Designing a nanobody against Acinetobacter single-stranded DNA-binding protein

This site on the Acinetobacter single-stranded DNA-binding protein poses a mixed chemical problem. Basic side chains project from a helical stretch, acidic ones line the neighboring strands, and hydrophobic residues lie among them. A binder has to meet all three kinds of surface at once.

Target sequence: MANLNRVTVMGVLGRDPETKQFPNGGSITTFSVATSEHWKDKTTGERKQATEWHRITTNNRLAEIASKYLKKGGKVYIEGSLRTRKWKDQSGSDREVTEIKADELQLL

Starting nanobody sequence: QVQLVESGGGLVQVGGSLRLSCVVSGSISSSFLGGWYRQAPGKRREMVADIYNPSITDYAGSVKGRFTISRDNAKKTSYLQMNNVKPEDTGVYYCRLYTSRGYWGQGTQVTVSS

The predicted pose of the binder on its target:
Amino acid sequence: MANLNRVTVMGVLGRDPETKQFPNGGSITTFSVATSEHWKDKTTGERKQATEWHRITTNNRLAEIASKYLKKGGKVYIEGSLRTRKWKDQSGSDREVTEIKADELQLL
Amino acid sequence: QVQLVESGGGLVQVGGSLRLSCVVSGSISSSFLGGWYRQAPGKRREMVADIYNPSITDYAGSVKGRFTISRDNAKKTSYLQMNNVKPEDTGVYYCRLYTSRGYWGQGTQVTVSS
């Protein structure tokens, strides 16, 4: 296998998805999914937690489904790939964000 | 790598019933999002039914109450149960998968006769 870019996440939305429509009739729906890790601090005995937020993008028909059926607090399963978007903001500063471009989703 | 094969089409009398099947093979989740579409002669392909999970389905108004979509995850198969069929249900029926790439079957003919 020459290369692989594959991501699977399952978790909960922190807010309702956002959708953009394009002039050509396509659409994109974005949302964030939380995943959490829990462990016990070996020194203090305290319960610890870390949460990761994953930015998900969906296109066209998947975007329509996500927009219609996903809501804050909803559970979702995502398979996709990592994509990094880069741009200059209004002040001229370089910006980038890493997102998961969804190939499949499951409404849980 | 993903293939969709429809079956179960044929001739059915008005008011009758028919069950279509769509077997999915290849690298796709057994809990796939999918739907059924149809195309009558001289018309555009139109949505008939969607299934997103066992509790979330959607139907075109013209078939609501008469058609039922379902999925057998173990067999990776989608079904369209057509009851009380009408002449306007005549057409080629296609299954579709809702992935980023999108996949269609080759279609199965349904002909409703009086």

All structures and outcomes here are computed rather than measured, so read every effect on binding as a prediction. Residues are numbered sequentially along each chain, not by an antibody scheme.

At the start, the binder's CDR1 loop meets target strand residues E104 and Q106. CDR2 faces the target's helical R61, I65, K68 and Y69, and CDR3 reaches target R61, I65 and D103. Every replacement is made in the binder, and each design is built on the running best and compared with it.

1. Q: What does S100G in CDR3 do?

A: It comes out far behind in the prediction. Binder S100 rests against target D103 and hydrogen-bonds to it through both backbone and side chain. With glycine, the binder has no reliable placement, perhaps because the hydroxyl is gone and the loop is more flexible.

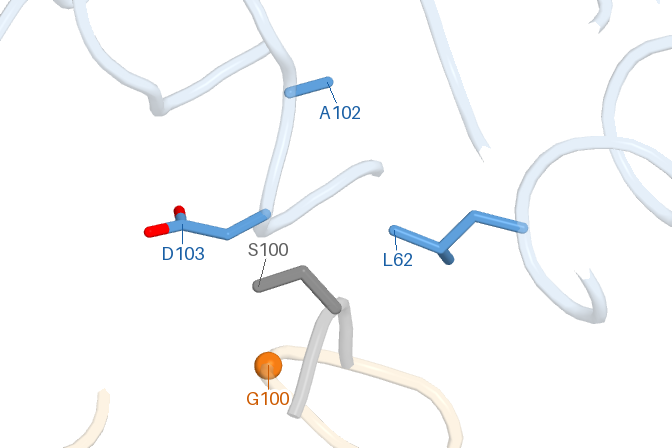
S100G near target L62, A102 and D103, with the old side chain gray, the new one orange and target residues blue. Only one of the repeated predictions is pictured each time, with dashes for its possible hydrogen bonds; some don't hold up in repeat predictions, and the text doesn't count them.

2. Q: How does I28V in CDR1 fare?

A: The prediction is about level, so the starting design stays. Isoleucine lies against target E104, while the shorter valine only grazes it. This hydrocarbon contact with an acidic residue seems to contribute little.

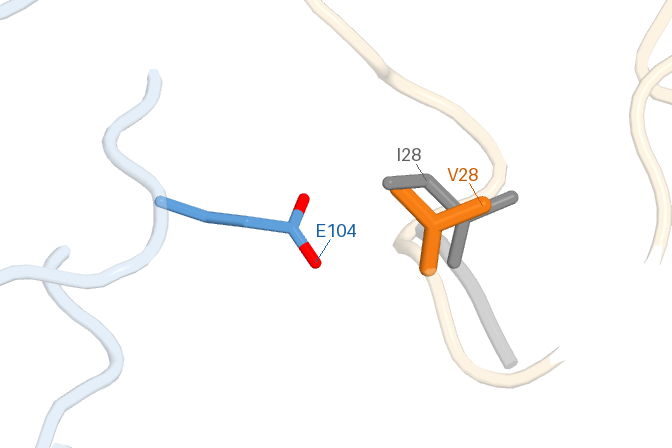
I28V beside target E104.

3. Q: What follows from S29R/Y52V, in CDR1 and CDR2?

A: The design outperforms in silico and becomes the running best. Binder S29 hydrogen-bonds to target E104 and Q106, whereas the long, positive arginine hydrogen-bonds to target Y77 and forms a salt bridge with E79. Valine keeps the old tyrosine's packing against target Y69 and L107 but gives up I65 and the hydrogen bond to R61. Binder Y98 now bonds to that arginine, and binder R96 sits close to it despite their like charges. The new salt bridge may drive the gain, but neither replacement is tested alone.

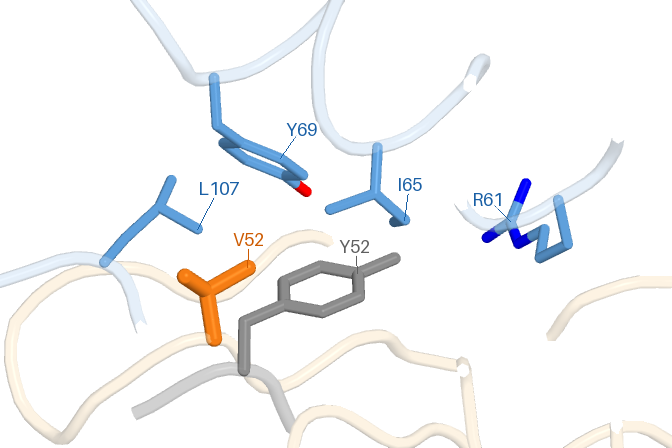
Y52V with target R61, I65, Y69 and L107.

4. Q: What is the effect of F32H/N53G, in CDR1 and CDR2?

A: The modelled interaction gets weaker. Histidine hydrogen-bonds to target E104, where phenylalanine has no lasting contact, and binder S30 bonds there too. Glycine, however, loses the asparagine's hydrogen bond to the backbone of target L107. Either replacement could be responsible.

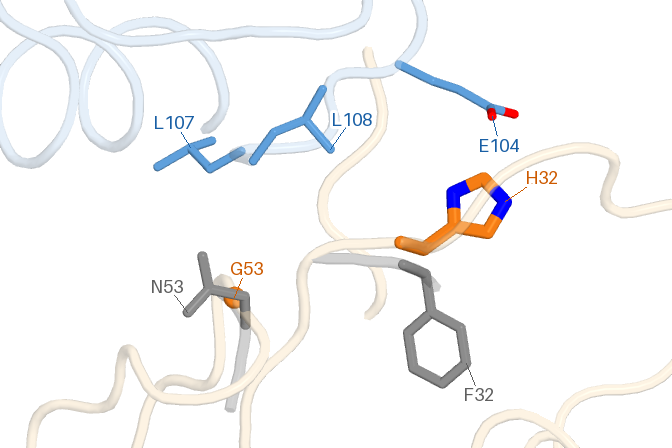
N53G and F32H with target E104, L107 and L108.

5. Q: How does F32H/I56F compare?

A: It underperforms heavily in silico. In the running best, binder I56 leans on target Y69 and binder F32 has no steady partner. The new design finds no dependable bound arrangement, so contacts cannot show whether the bulkier ring or the histidine is at fault.

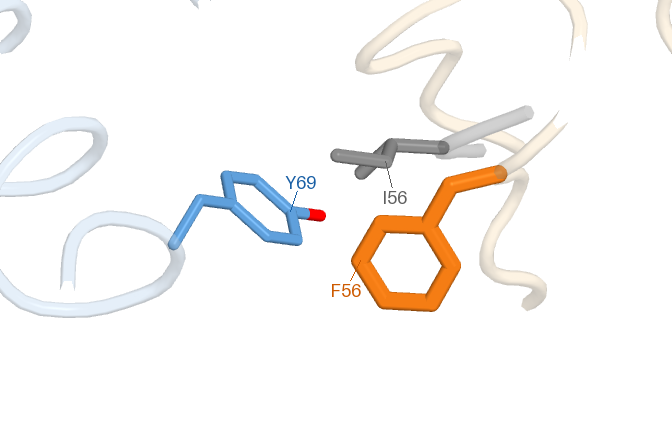
I56F beside target Y69.

6. Q: What happens with V52A/Y98Q, in CDR2 and CDR3?

A: The pair is expected to hurt. Alanine still touches target Y69 and L107. Glutamine keeps contact with target I65 but loses the tyrosine's packing and hydrogen bond with R61. The side-chain bond from binder S100 to target D103 also goes, suggesting a looser CDR3.

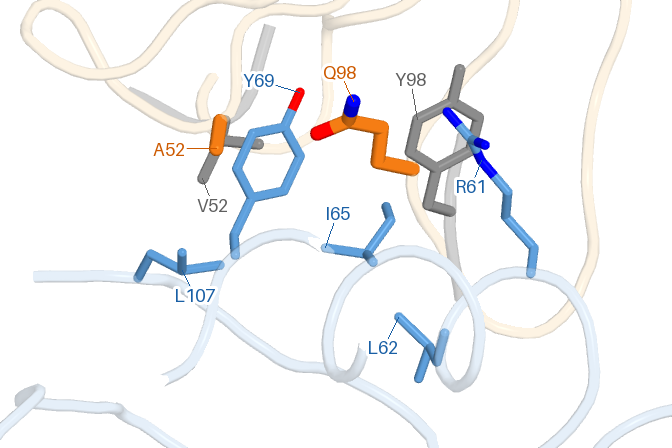
Y98Q and V52A with target R61, L62, I65, Y69 and L107.

7. Q: Where does I28G/D50S land?

A: It comes out behind in the prediction. Binder I28 has only a glancing contact to lose, but D50 in the running best forms salt bridges with target R61 and K68, which neutral serine cannot make. Binder N53 also loses its bond to target L107. The missing charge is a plausible cause, and a new salt bridge from binder R29 to target E104 does not compensate.

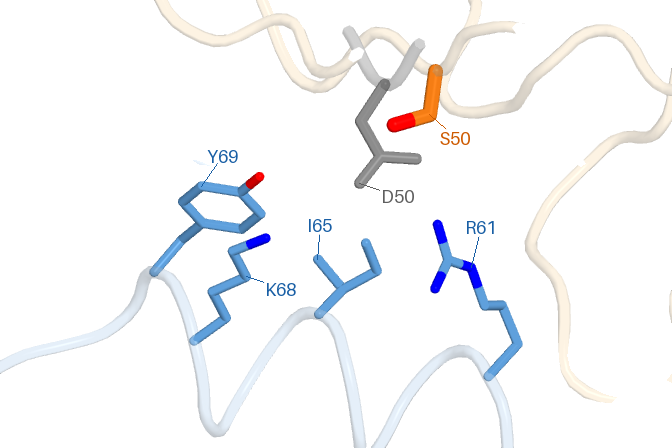
D50S with target R61, I65, K68 and Y69.

8. Q: What does I28T/V52L change?

A: The modelled interaction gets much weaker, and no trustworthy complex emerges. Beforehand, binder I28 just brushes target E104, and binder V52 sits against target Y69 and L107. Leucine's shape may fit poorly, although size alone is an unlikely reason, since the starting design accommodates tyrosine. Threonine may also contribute.

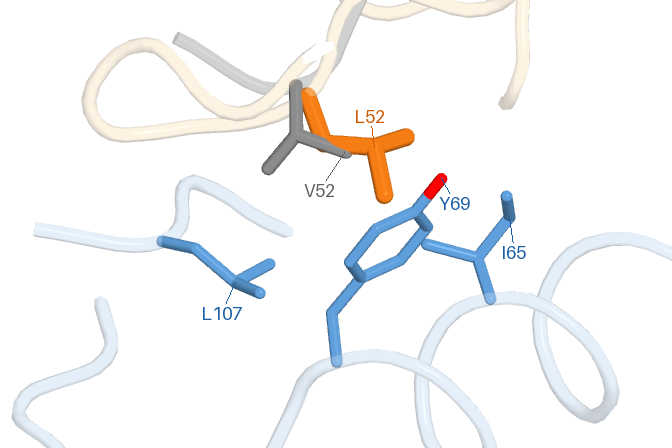
V52L laid onto the earlier design's pose, with target I65, Y69 and L107.

9. Q: How does D50W/V52N in CDR2 perform?

A: It falls far behind in the prediction, with no settled binding geometry. Tryptophan puts neutral bulk where aspartate pairs with target R61 and K68, and asparagine puts a polar amide where valine meets target Y69 and L107. Both are plausible mismatches.

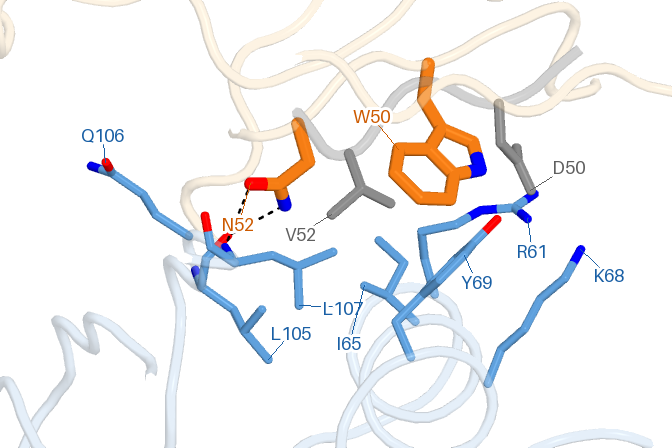
V52N and D50W with target residues including R61, K68, Y69 and L107.

10. Q: What does Y98Q do by itself?

A: It is expected to hurt greatly. Tyrosine covers target R61 and I65 and hydrogen-bonds to the arginine. With glutamine the binder cannot be placed with confidence, which suggests that the broad ring matters. The contacts do not explain why the loss is milder alongside V52A.

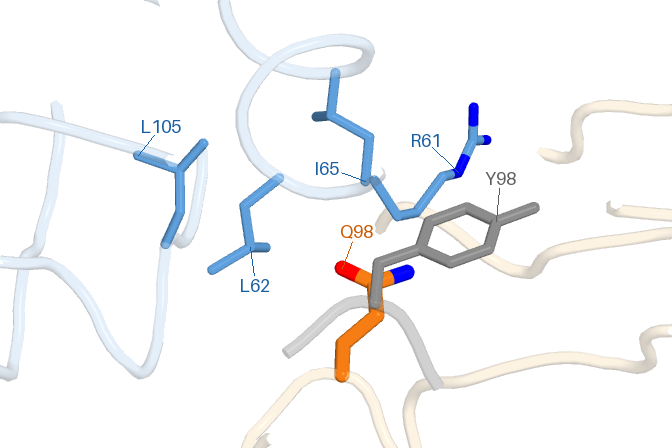
Y98Q with target R61, L62, I65 and L105.

11. Q: What comes of T99G in CDR3?

A: The design underperforms by a wide margin in silico. Threonine rests on target E104, while glycine only skims D103 and E104. Binder S100 loses its side-chain bond to target D103, and binder R96 leaves target R61. As at position 100, glycine may make the loop too mobile.

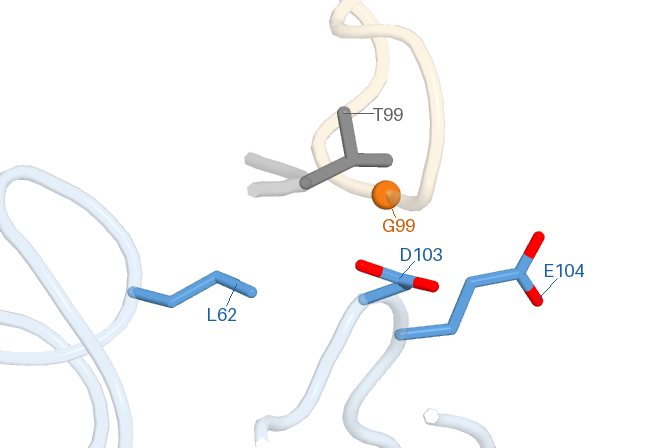
T99G with target L62, D103 and E104.

12. Q: How does S27T in CDR1 compare?

A: The modelled interaction is essentially unchanged, and the replacement is not kept. Neither side chain holds a steady contact with the target, so the extra methyl group probably has nothing to act on.

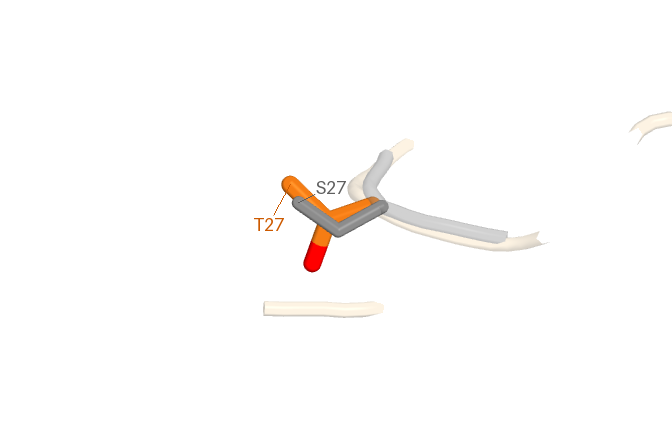
S27T, with no target residue near enough to draw.

13. Q: What is the effect of D50E in CDR2?

A: It is expected to help, and it joins S29R/Y52V in the running best. Glutamate keeps the salt bridges to target R61 and K68, and adds packing and a hydrogen bond with target Y69. Its extra methylene appears to supply reach while preserving the charge. Binder R29 also settles against target E104.

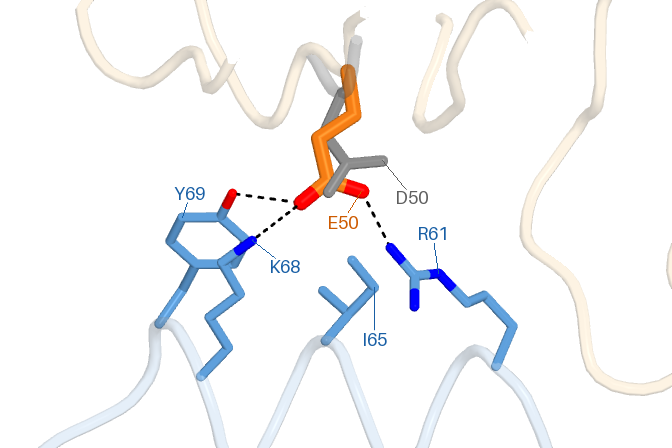
D50E with target R61, I65, K68 and Y69.

14. Q: What does F32H do by itself?

A: This design comes out behind in the prediction. Neither residue steadily touches the target, so the effect is probably indirect. Binder S30 gains contact with target E104, while binder R29 loses its hold on target Y77 and E104, suggesting a shift in CDR1.

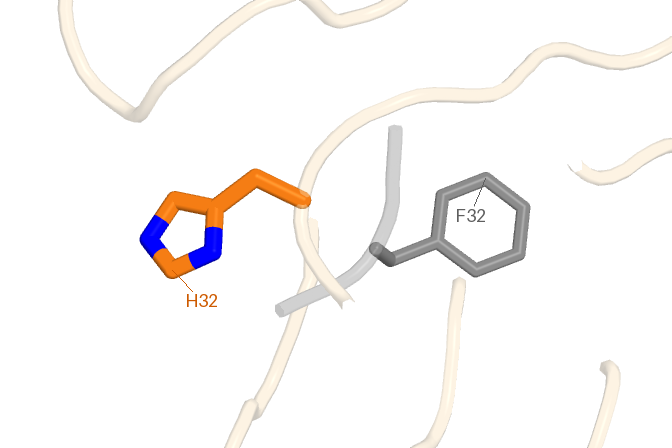
F32H, with no target residue near enough to draw.

15. Q: What happens with L33I/R96Y, in CDR1 and CDR3?

A: The modelled interaction gets stronger, and both replacements enter the running best. Isoleucine keeps leucine's contact with target L105 and adds I65. Tyrosine lies against target R61 as arginine did, without the like charge. Binder S31 gains a hydrogen bond to target Q106. Target R61 gains one from binder Y37 but loses its salt bridge with binder E50 and its hydrogen bond with Y98. Reduced repulsion and better packing could both contribute, and their shares cannot be separated.

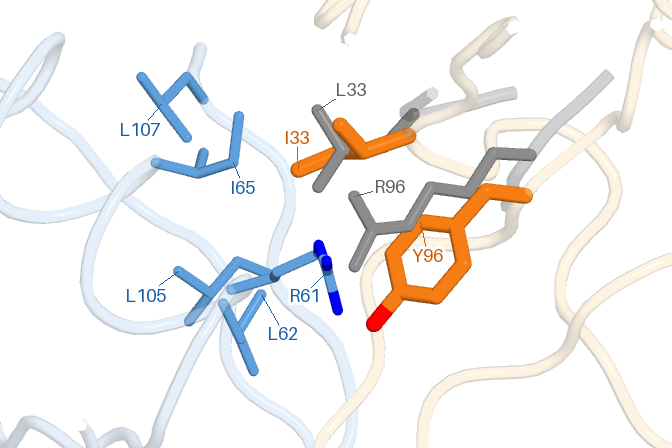
L33I and R96Y with target R61, L62, I65, L105 and L107.

16. Q: How does S27R/N53F fare?

A: In silico, it underperforms severely. Serine lightly touches target E104, whereas arginine finds no stable partner. Phenylalanine lies against target Q106 but cannot make the asparagine's hydrogen bond to the L107 backbone, and binder S31 loses its bond to target Q106. Those lost polar links may explain the drop, though neither replacement is isolated.

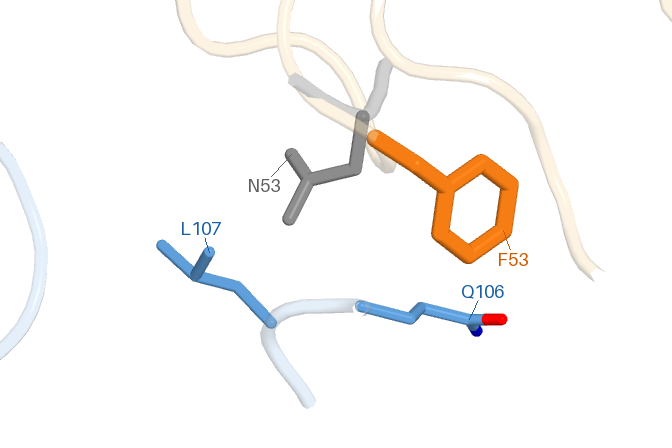
N53F with target Q106 and L107.

The best design overall carries S29R/L33I/D50E/Y52V/R96Y. It comes out far ahead of the start in the prediction, with a confidently modelled interface.

Its sequence: QVQLVESGGGLVQVGGSLRLSCVVSGSIRSSFIGGWYRQAPGKRREMVAEIVNPSITDYAGSVKGRFTISRDNAKKTSYLQMNNVKPEDTGVYYCYLYTSRGYWGQGTQVTVSS

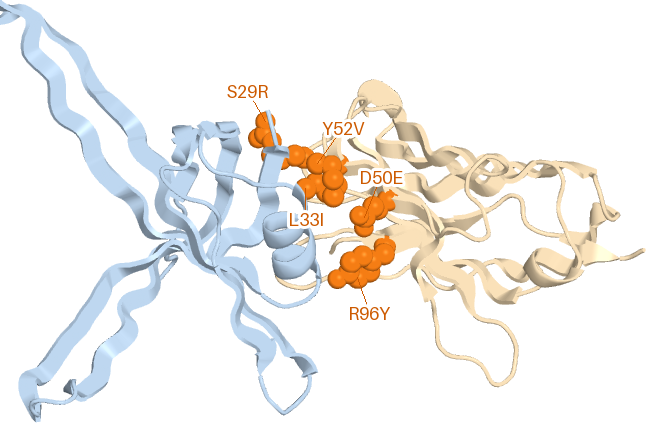
The whole final complex, with the target pale blue, the binder pale orange and side chains that differ from the start as orange spheres.

Along the target's helical stretch, the predictions favor acidic and aromatic partners. Binder E50 and D58 pair with target K68, and the glutamate is long enough to reach target Y69 too. Binder Y37, Y96, Y98 and W104 surround target R61. Branched hydrophobic side chains, binder I33, V52 and I56, cover the patch formed by target I65, Y69, L105 and L107.

Along the strands, the predictions favor a long cation at binder position 29, reaching target Y77 and E79. They also favor small hydrogen-bonding residues, with binder S31, N53 and S100 meeting target Q106, the L107 backbone and D103, respectively.

Single replacements argue against glycine at binder positions 99 and 100, glutamine at 98 and histidine at 32. Paired replacements suggest, less firmly, avoiding loss of the acid at 50 or the amide at 53, and keeping positive charge away from target R61. Conservative changes at binder positions 27 and 28 are predicted to matter little on their own.